The target is a Rhizobiaceae histidine kinase, or one domain of it: MERNADQNLPLAGARILVAEDEILIALDMENAFRDAGADIVGPCMTLEAALDAARSEPLSLAVLDIRLGDGTTEDVSDMLAERGIPFLFYSGQALPDVMERKCNGAVVVNKPATQQDLVGAVASMLAA

The starting design is a 76-residue minibinder of three helices: MSEEEARRRVRKLVERALEFYRRAKRRGIPDYGDPELFLRYIEEQIERFLETYPEYSRELLEEFYRLLREALEAEQ

In silico complex, binder last:
């Protein structure tokens, strides 16, 4: 039997990479995931930090803005795919055509999303 | 959002910001590990955050900013 009450911490045991350079958005997102039981890697404010984490950290899932600083998170998503780590994009803009083609079927959550909607999207991906 | 939930979110935002600041300070990251520079980055993003996330009010983020500044001063 599945109930949300039995999963008051739907992200318990998950380690989630957060790559987001708008600090208030990053902190709000961290709170949502921690309230749901996750541990957070990051928030990563730069492509270098995000790539280092994607390469070396034990991760359950990553939540990536499409752009970070002066570039896109394309290389970050490539590394995650190489490691078999699921990811979603959380962004206020559409995927560039190159990334859309490479990340066919990638989950995109548009900004803004409620904390509940964002946690739900992550939980759904972790259950798949 | 209820007044109780809003206060809870503000307290948690302050807690996360302090943890981020402390980590940056330990790692020697000048932009986020200096309290004045950190507060400036927070302040600069408040308008964009309010424009994007209508569930947050200016009063709530001003309370967040005030409490964060007080907490950072207390750590000095």
């Amino acid at each position: 039997m599945e109930r949300n009450a039995d999963q008051n911490l739907p992200l318990a045991g998950a380690r989630i990479l957060v790559a987001e350079d708008e600090i208030l958005i990053a902190l709000d997102m961290e709170n949502a995931f921690r309230d749901a039981g996750a541990d957070i890697v990051g928030p990563c404010m730069t492509l270098e930090a995000a790539l280092d984490a994607a390469r070396s950290e034990p991760l359950s899932l990553a939540v990536l803005d499409i752009r970070l600083g002066d570039g896109t998170t394309e290389d970050v998503s490539d590394m995650l795919a190489e490691r078999g780590i699921p990811f979603l994009f959380y962004s206020g803009q559409a995927l560039p055509d190159v990334m859309e083609r490479k990340c066919n079927g990638a989950v995109v959550v548009n900004k803004p999303a409620t904390q509940q909607d964002l946690v739900g999207a992550v939980a759904s991906m972790l259950a798949a | 959002m209820s007044e109780e939930e809003a206060r809870r979110r503000v307290r948690k935002l302050v807690e996360r910001a302090l943890e981020f600041y402390r980590r940056a300070k330990r790692r020697g990251i000048p932009d986020y590990g200096d309290p004045e520079l950190f507060l400036r980055y927070i302040e600069e993003q408040i308008e964009r955050f309010l424009e994007t996330y209508p569930e947050y009010s200016r009063e709530l983020l001003e309370e967040f900013y005030r409490l964060l500044r007080e907490a950072l001063e207390a750590e000095q």

The site centres on a hydrophobic patch formed by target Ile23, Leu24, Ile25 and Leu27. Around it the target presents acidic Glu22, Asp28, Glu30 and Asp35, and loops bearing Pro43, Met45 and Pro112. All structures and outcomes described here are computed predictions for the interface rather than measurements. Every mutation is made in the binder, and each mutant is compared with the current lead, initially the starting design.

## Mutant 1

Leucines stand in place of Arg8, which forms a salt bridge with target Asp35, and Phe49, which rests on target Leu24, Ile25 and Asp28. Engineered into the current lead, these mutations are predicted to preserve binding, and are not carried forward. Leu8 loses the bridge, while Leu49 keeps both hydrophobic partners. A new bridge from binder Arg9 to target Asp28 may offset the loss.

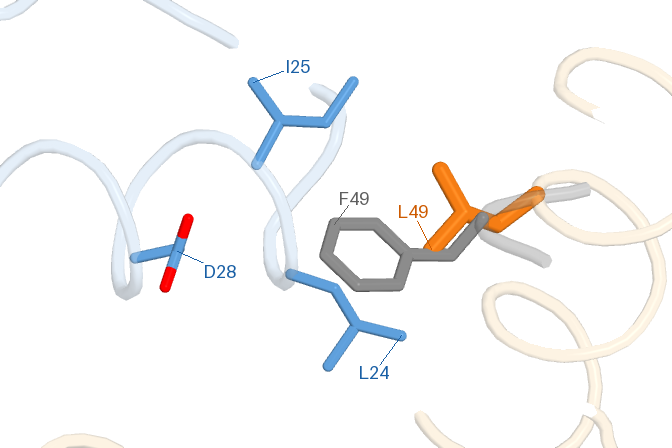
Leucine (new, orange) in place of Phe49 (old, gray), with target Leu24, Ile25 and Asp28 (blue). The close-ups each come from a single predicted structure, whose polar contacts are dashed; the discussion ignores those that don't recur across predictions.

## Mutant 2

This mutant has isoleucine in place of Leu13, which touches target Leu27, and glutamine in place of Arg16, which spans target Leu27, Glu30, Asn31 and Arg34. With both in place, the binder is predicted to underperform the current lead badly. Ile13 adds contact with target Asp28, while Gln16 retains only Leu27, so reduced coverage of the target helix probably contributes.

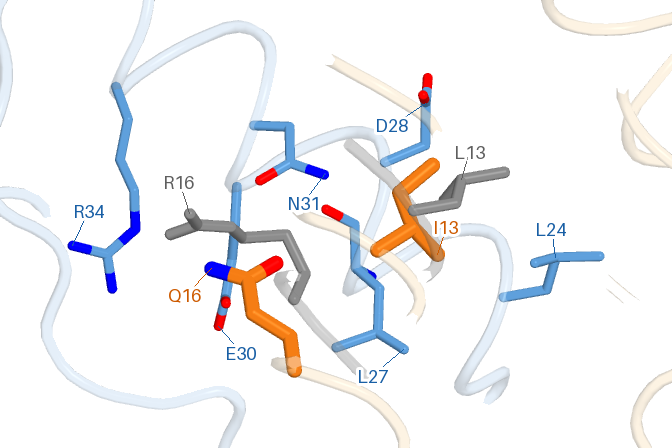
Glutamine in place of Arg16 and isoleucine in place of Leu13, with target Leu27, Asp28 and Asn31.

## Mutant 3

Lysine stands in place of Leu13, beside target Leu27, and histidine in place of Gln45, which touches target Glu22 and hydrogen-bonds to the Ile23 backbone. The pair is expected to make a far looser binder. Lys13 pairs with target Asp28, but His45 loses the hydrogen bond and the binder shifts position, perhaps because a charge fits poorly against the hydrophobic patch.

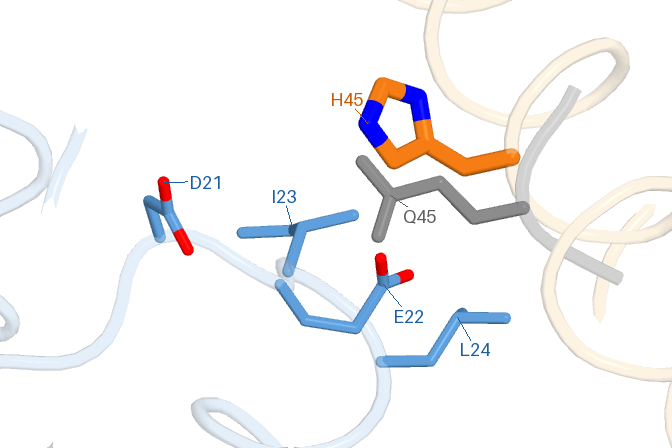
Histidine in place of Gln45, with target Glu22, Ile23 and Leu24.

## Mutant 4

Asparagine stands in place of Arg16, which reaches from target Leu27 to Arg34, and arginine in place of Tyr53, a loop residue that meets target Ile25 and Pro112 and hydrogen-bonds to Tyr90. This mutant is predicted to bind less avidly than the current lead. Asn16 hydrogen-bonds to target Leu27, Asn31 and Arg34, and Arg53 bridges to target Asp28. These polar gains apparently fail to repay the lost ring contacts.

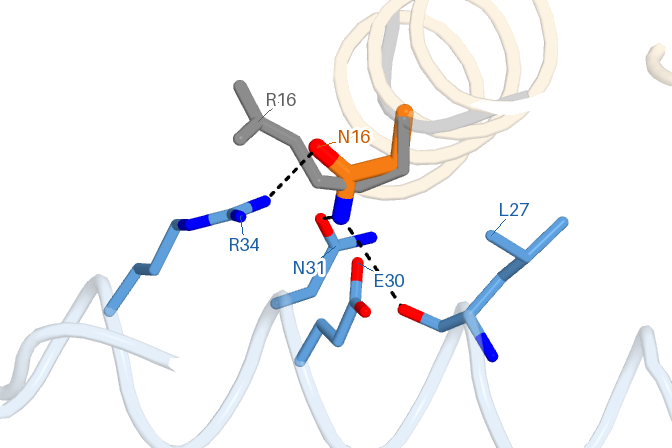
Asparagine in place of Arg16, with target Leu27, Asn31 and Arg34.

## Mutant 5

Tryptophans stand in place of Gln45 and Tyr53, which hydrogen-bond to target Ile23 and Tyr90, respectively. As modelled, this leaves the design binding much less tightly. Trp45 covers target Glu22 to Leu24, and Trp53 meets target Ile25, Lys111 and Pro112. Both hydrogen bonds vanish, and the larger rings may be hard to accommodate.

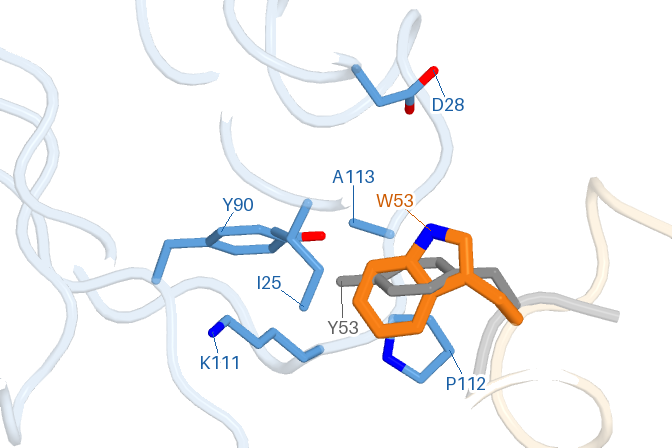
Tryptophan in place of Tyr53, with target Ile25, Tyr90 and Pro112.

## Mutant 6

Here tyrosine is in place of Ile42, which lies against target Ile23 and Leu24, and phenylalanine in place of Thr52, which touches target Pro112. The computed verdict is strongly detrimental. Tyr42 loses target Ile23, while Phe52 adds target Ile25 and Lys111. The binder's first helix also loses contacts with target Asn31 and Asp35, suggesting that bulk on the second helix disturbs the wider fit.

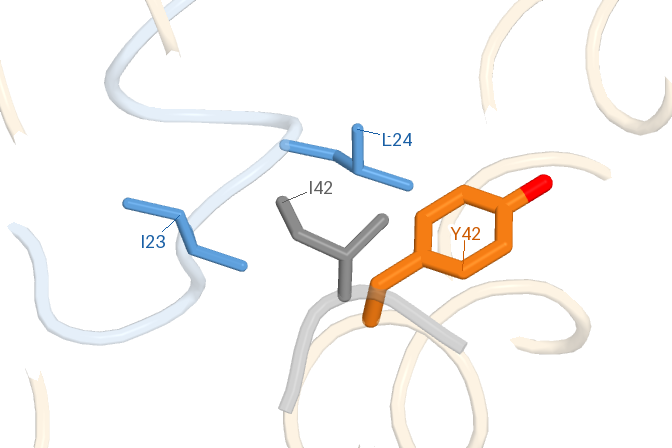
Tyrosine in place of Ile42, with target Ile23 and Leu24.

## Mutant 7

Glutamate stands in place of Arg9, which grazes target Asn31 and Gln115, and tyrosine in place of Phe20, which sits against target Ile23, Pro43 and Met45. Introduced into the current lead, the mutations are expected to loosen binding greatly. Glu9 lies near target Asp35, and Tyr20 loses target Pro43. Repulsion between the acids and a poorly placed hydroxyl could both contribute.

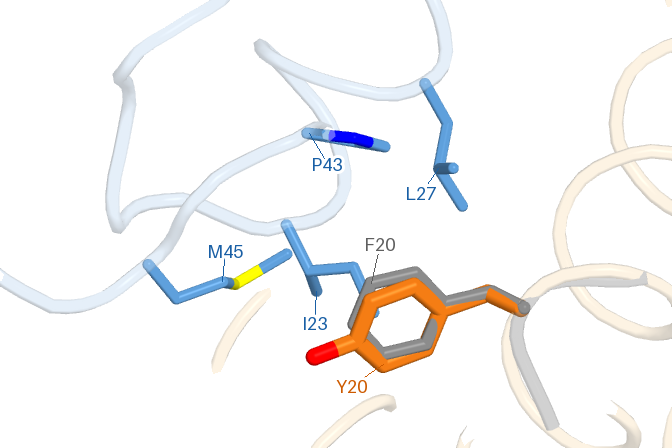
Tyrosine in place of Phe20, with target Ile23, Pro43 and Met45.

## Mutant 8

Tyrosine stands in place of Glu3, which has no stable target contact, and alanine in place of Gln45, which meets target Glu22 and Ile23. With these changes, the binder is predicted to outperform the current lead, and both are carried forward. Tyr3 makes no lasting contact, whereas Ala45 and neighbouring Ile46 settle onto target Leu24. A small side chain may allow packing worth more than the lost hydrogen bond, although neither mutation is tested alone.

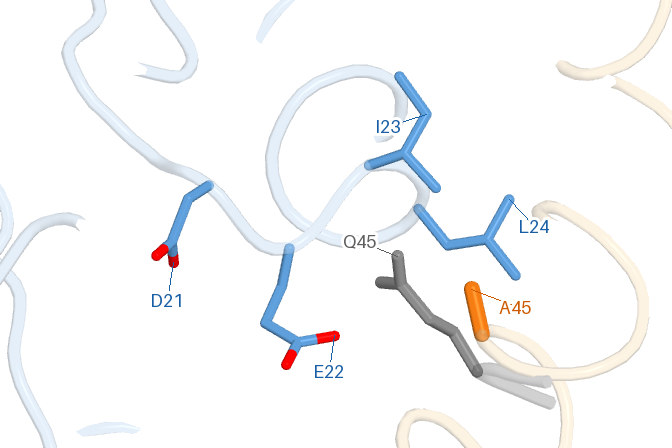
Alanine in place of Gln45, with target Glu22, Ile23 and Leu24.

## Mutant 9

This mutant has glutamate in place of Ala17, which just reaches target Leu27, and isoleucine in place of Phe49, which covers target Leu24, Ile25 and Asp28. Together they are predicted to make a much looser binder. No reliable bound arrangement emerges, so contacts cannot explain the result, though a charge beside target Leu27 is plausibly costly.

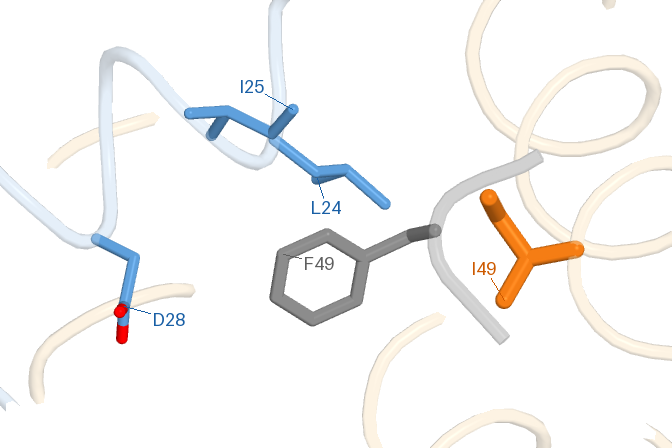
Isoleucine in place of Phe49, laid onto the earlier design's pose, with target Leu24, Ile25 and Asp28.

## Mutant 10

Asparagine stands in place of Arg9, now against target Gln115, and histidine in place of Arg16, which touches target Leu27 and Glu30 and hydrogen-bonds to Asn31. The mutant is expected to bind far less avidly. Asn9 gains a backbone hydrogen bond to target Asn31, but His16 loses its own bond and the Leu27 contact. A short ring may be unable to mimic arginine's long, flexible chain.

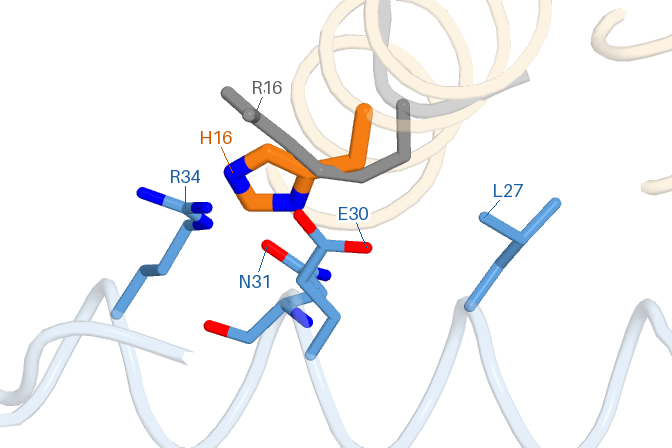
Histidine in place of Arg16, with target Leu27, Glu30 and Asn31.

## Mutant 11

Isoleucine stands in place of Leu13, a partner of target Leu27, and lysine in place of Arg48, which forms a salt bridge with target Glu22. As computed, the pair leaves the design binding far less tightly. Ile13 trades target Leu27 for Asp28, and Lys48 touches Glu22 without bridging to it. Shape and reach seem to matter even when chemical class is conserved.

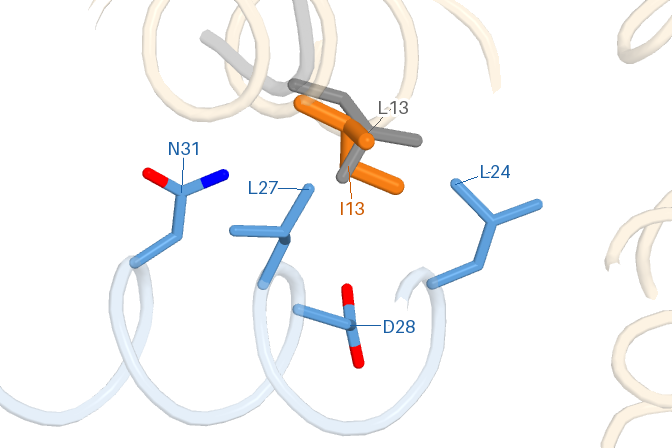
Isoleucine in place of Leu13, with target Leu27 and Asp28.

## Mutant 12

Here leucine is in place of Tyr32, a loop residue touching target Met45, and tyrosine in place of Ile42, which rests on target Ile23. The modelled verdict is severely detrimental. Leu32 disengages, and Tyr42 spreads over target Ile23, Leu24 and Leu27 while binder Ile46 loses Leu24. As in mutant 6, the ring may disrupt other contacts.

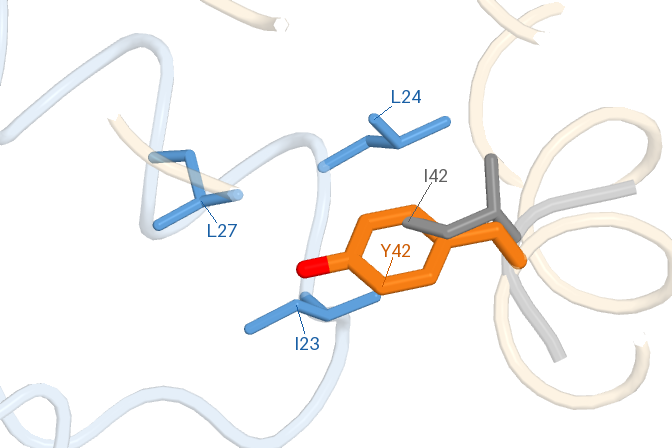
Tyrosine in place of Ile42, with target Ile23, Leu24 and Leu27.

## Mutant 13

Glutamate stands in place of Leu13, beside target Leu27, and proline in place of Tyr53, which engages target Ile25, Tyr90 and Pro112. Built into the current lead, these mutations are predicted to loosen binding sharply. The complex cannot be modelled with confidence, so the loss of two hydrophobic anchors is only a possible explanation.

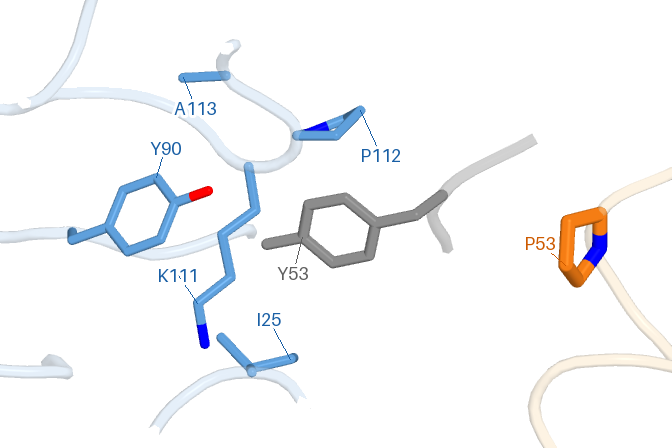
Proline in place of Tyr53, laid onto the earlier design's pose, with target Ile25, Tyr90 and Pro112.

## Mutant 14

Serine stands in place of Phe20, which contacts target Ile23, Pro43 and Met45, and methionine in place of Arg48, the partner of target Glu22. With both present, the binder is expected to underperform the current lead. Ser20 scarcely reaches the target, and uncharged Met48 touches Glu22 without a salt bridge. Either loss could explain the decline.

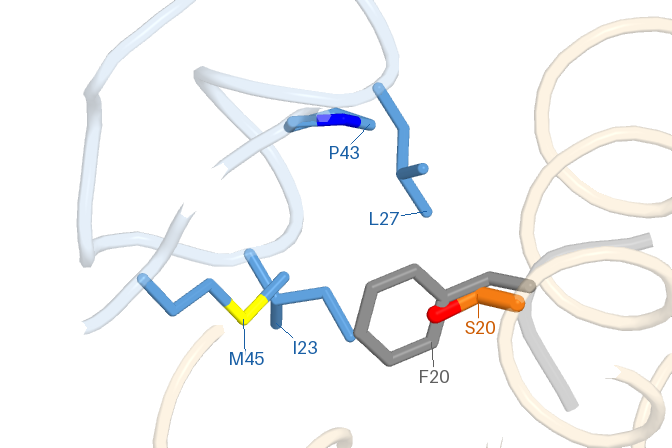
Serine in place of Phe20, with target Ile23, Pro43 and Met45.

## Mutant 15

Glycine stands in place of Lys12, which bridges to target Asp35 and makes a backbone hydrogen bond to Asn31, and lysine in place of Ala71, a third-helix residue without stable target contact. The pair is predicted to make a tighter binder, which becomes the current lead. Gly12 only brushes target Asn31, whose hydrogen bond passes to the backbone of binder Arg9, and Lys71 stays off the interface. The contacts do not clearly explain the gain.

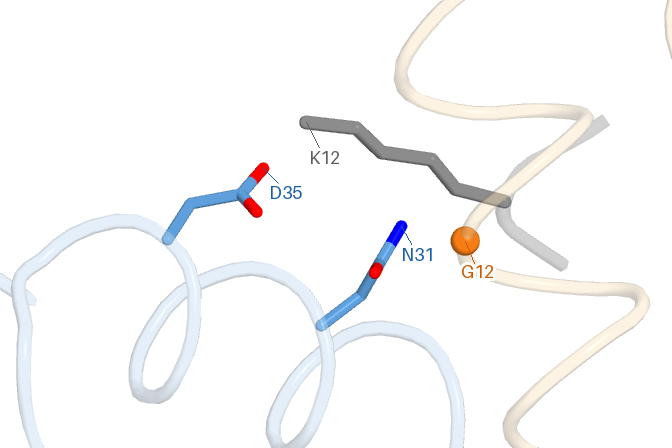
Glycine in place of Lys12, with target Asn31 and Asp35.

## Mutant 16

This mutant has isoleucine in place of Leu13, on target Leu27, and lysine in place of Arg16, now on target Leu27, Glu30 and Arg34. It is expected to bind much less avidly than the current lead. Lys16 keeps those partners and adds target Asn31, whereas Ile13 again trades Leu27 for Asp28. This suggests, without proving, that β-branching fits poorly at position 13.

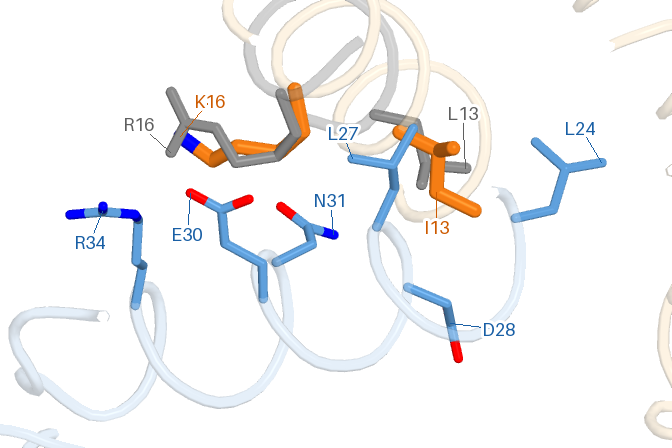
Lysine in place of Arg16 and isoleucine in place of Leu13, with target Leu27, Asp28 and Glu30.

## Mutant 17

Glycine stands in place of binder Arg23, which hydrogen-bonds to the backbone of target Gly42, and glutamine in place of Tyr56, which hydrogen-bonds to target Asp28. As modelled, this leaves the design binding far less tightly. Neither new residue holds a target contact. Salt bridges appear from Arg9 to target Asp28 and from Glu19 to target Arg34, but seemingly cannot compensate.

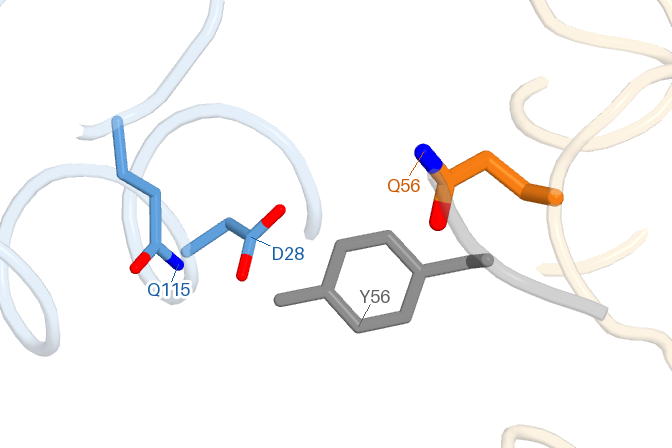
Glutamine in place of Tyr56, with target Asp28 and Gln115.

## Mutant 18

Leucine stands in place of Phe49, on target Leu24, Ile25 and Asp28, and histidine in place of Tyr53, on target Ile25, Tyr90 and Pro112. The computed verdict is detrimental. Leu49 loses target Asp28, and His53 keeps only target Ile25. Because Leu49 is tolerated in mutant 1, losing the tyrosine is the likelier cause, although the backgrounds differ.

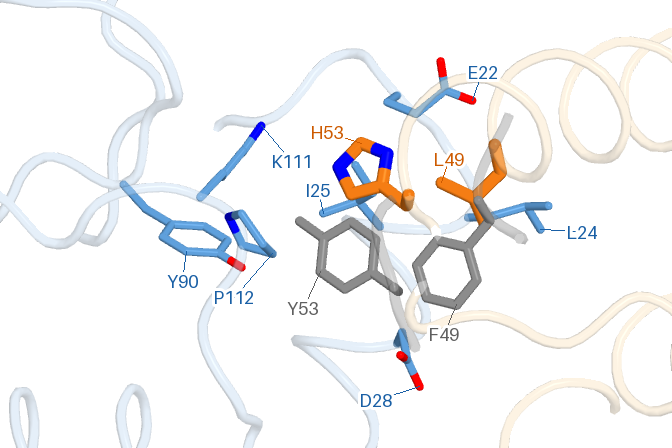
Leucine in place of Phe49 and histidine in place of Tyr53, with target Ile25, Tyr90 and Pro112.

## Mutant 19

Lysine stands in place of Arg16, along target Leu27, Glu30 and Arg34, and methionine in place of Tyr56, the partner of target Asp28. Engineered into the current lead, the mutations are predicted to loosen binding. Lys16 no longer lies against target Arg34, though their like charges remain close, and Met56 disengages. The missing tyrosine hydrogen bond plausibly contributes, as in mutant 17.

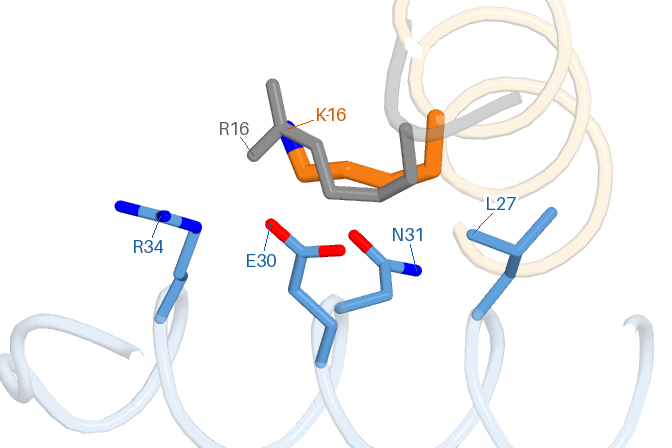
Lysine in place of Arg16, with target Leu27, Glu30 and Arg34.

## The resulting design

The best design by prediction is mutant 15, with tyrosine in place of Glu3, glycine in place of Lys12, alanine in place of Gln45 and lysine in place of Ala71. Its interface is modelled with confidence, and its sequence is: MSYEEARRRVRGLVERALEFYRRAKRRGIPDYGDPELFLRYIEEAIERFLETYPEYSRELLEEFYRLLREKLEAEQ

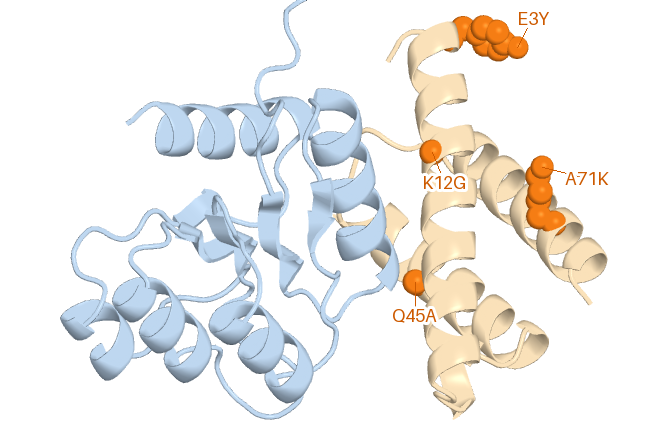
The final complex, with the target pale blue, the binder pale orange and side chains that differ from the start as orange spheres.

The predictions favor a closely fitted hydrophobic centre: Leu13 on target Leu27, Phe20 on target Ile23, Pro43 and Met45, Ile42 on target Ile23, and a small Ala45 beside Ile46 on target Leu24. Position 49 covers target Leu24 and Ile25 with phenylalanine, or possibly leucine. Around this centre they favor tyrosines at 53 and 56, which combine packing with hydrogen bonds to target Tyr90 and Asp28, and long arginines at 16, 23 and 48, which reach the target helix, the Gly42 backbone and Glu22, respectively. Either salt bridge to target Asp35 appears dispensable.

The predictions disfavor charge or β-branching at binder position 13, aromatic rings at 42 and 45, acids at 9 and 17, and replacement of Phe20, Tyr53 or Tyr56. Since every mutant carries two mutations, these preferences are inferences, firmest where a position behaves alike alongside different partner mutations.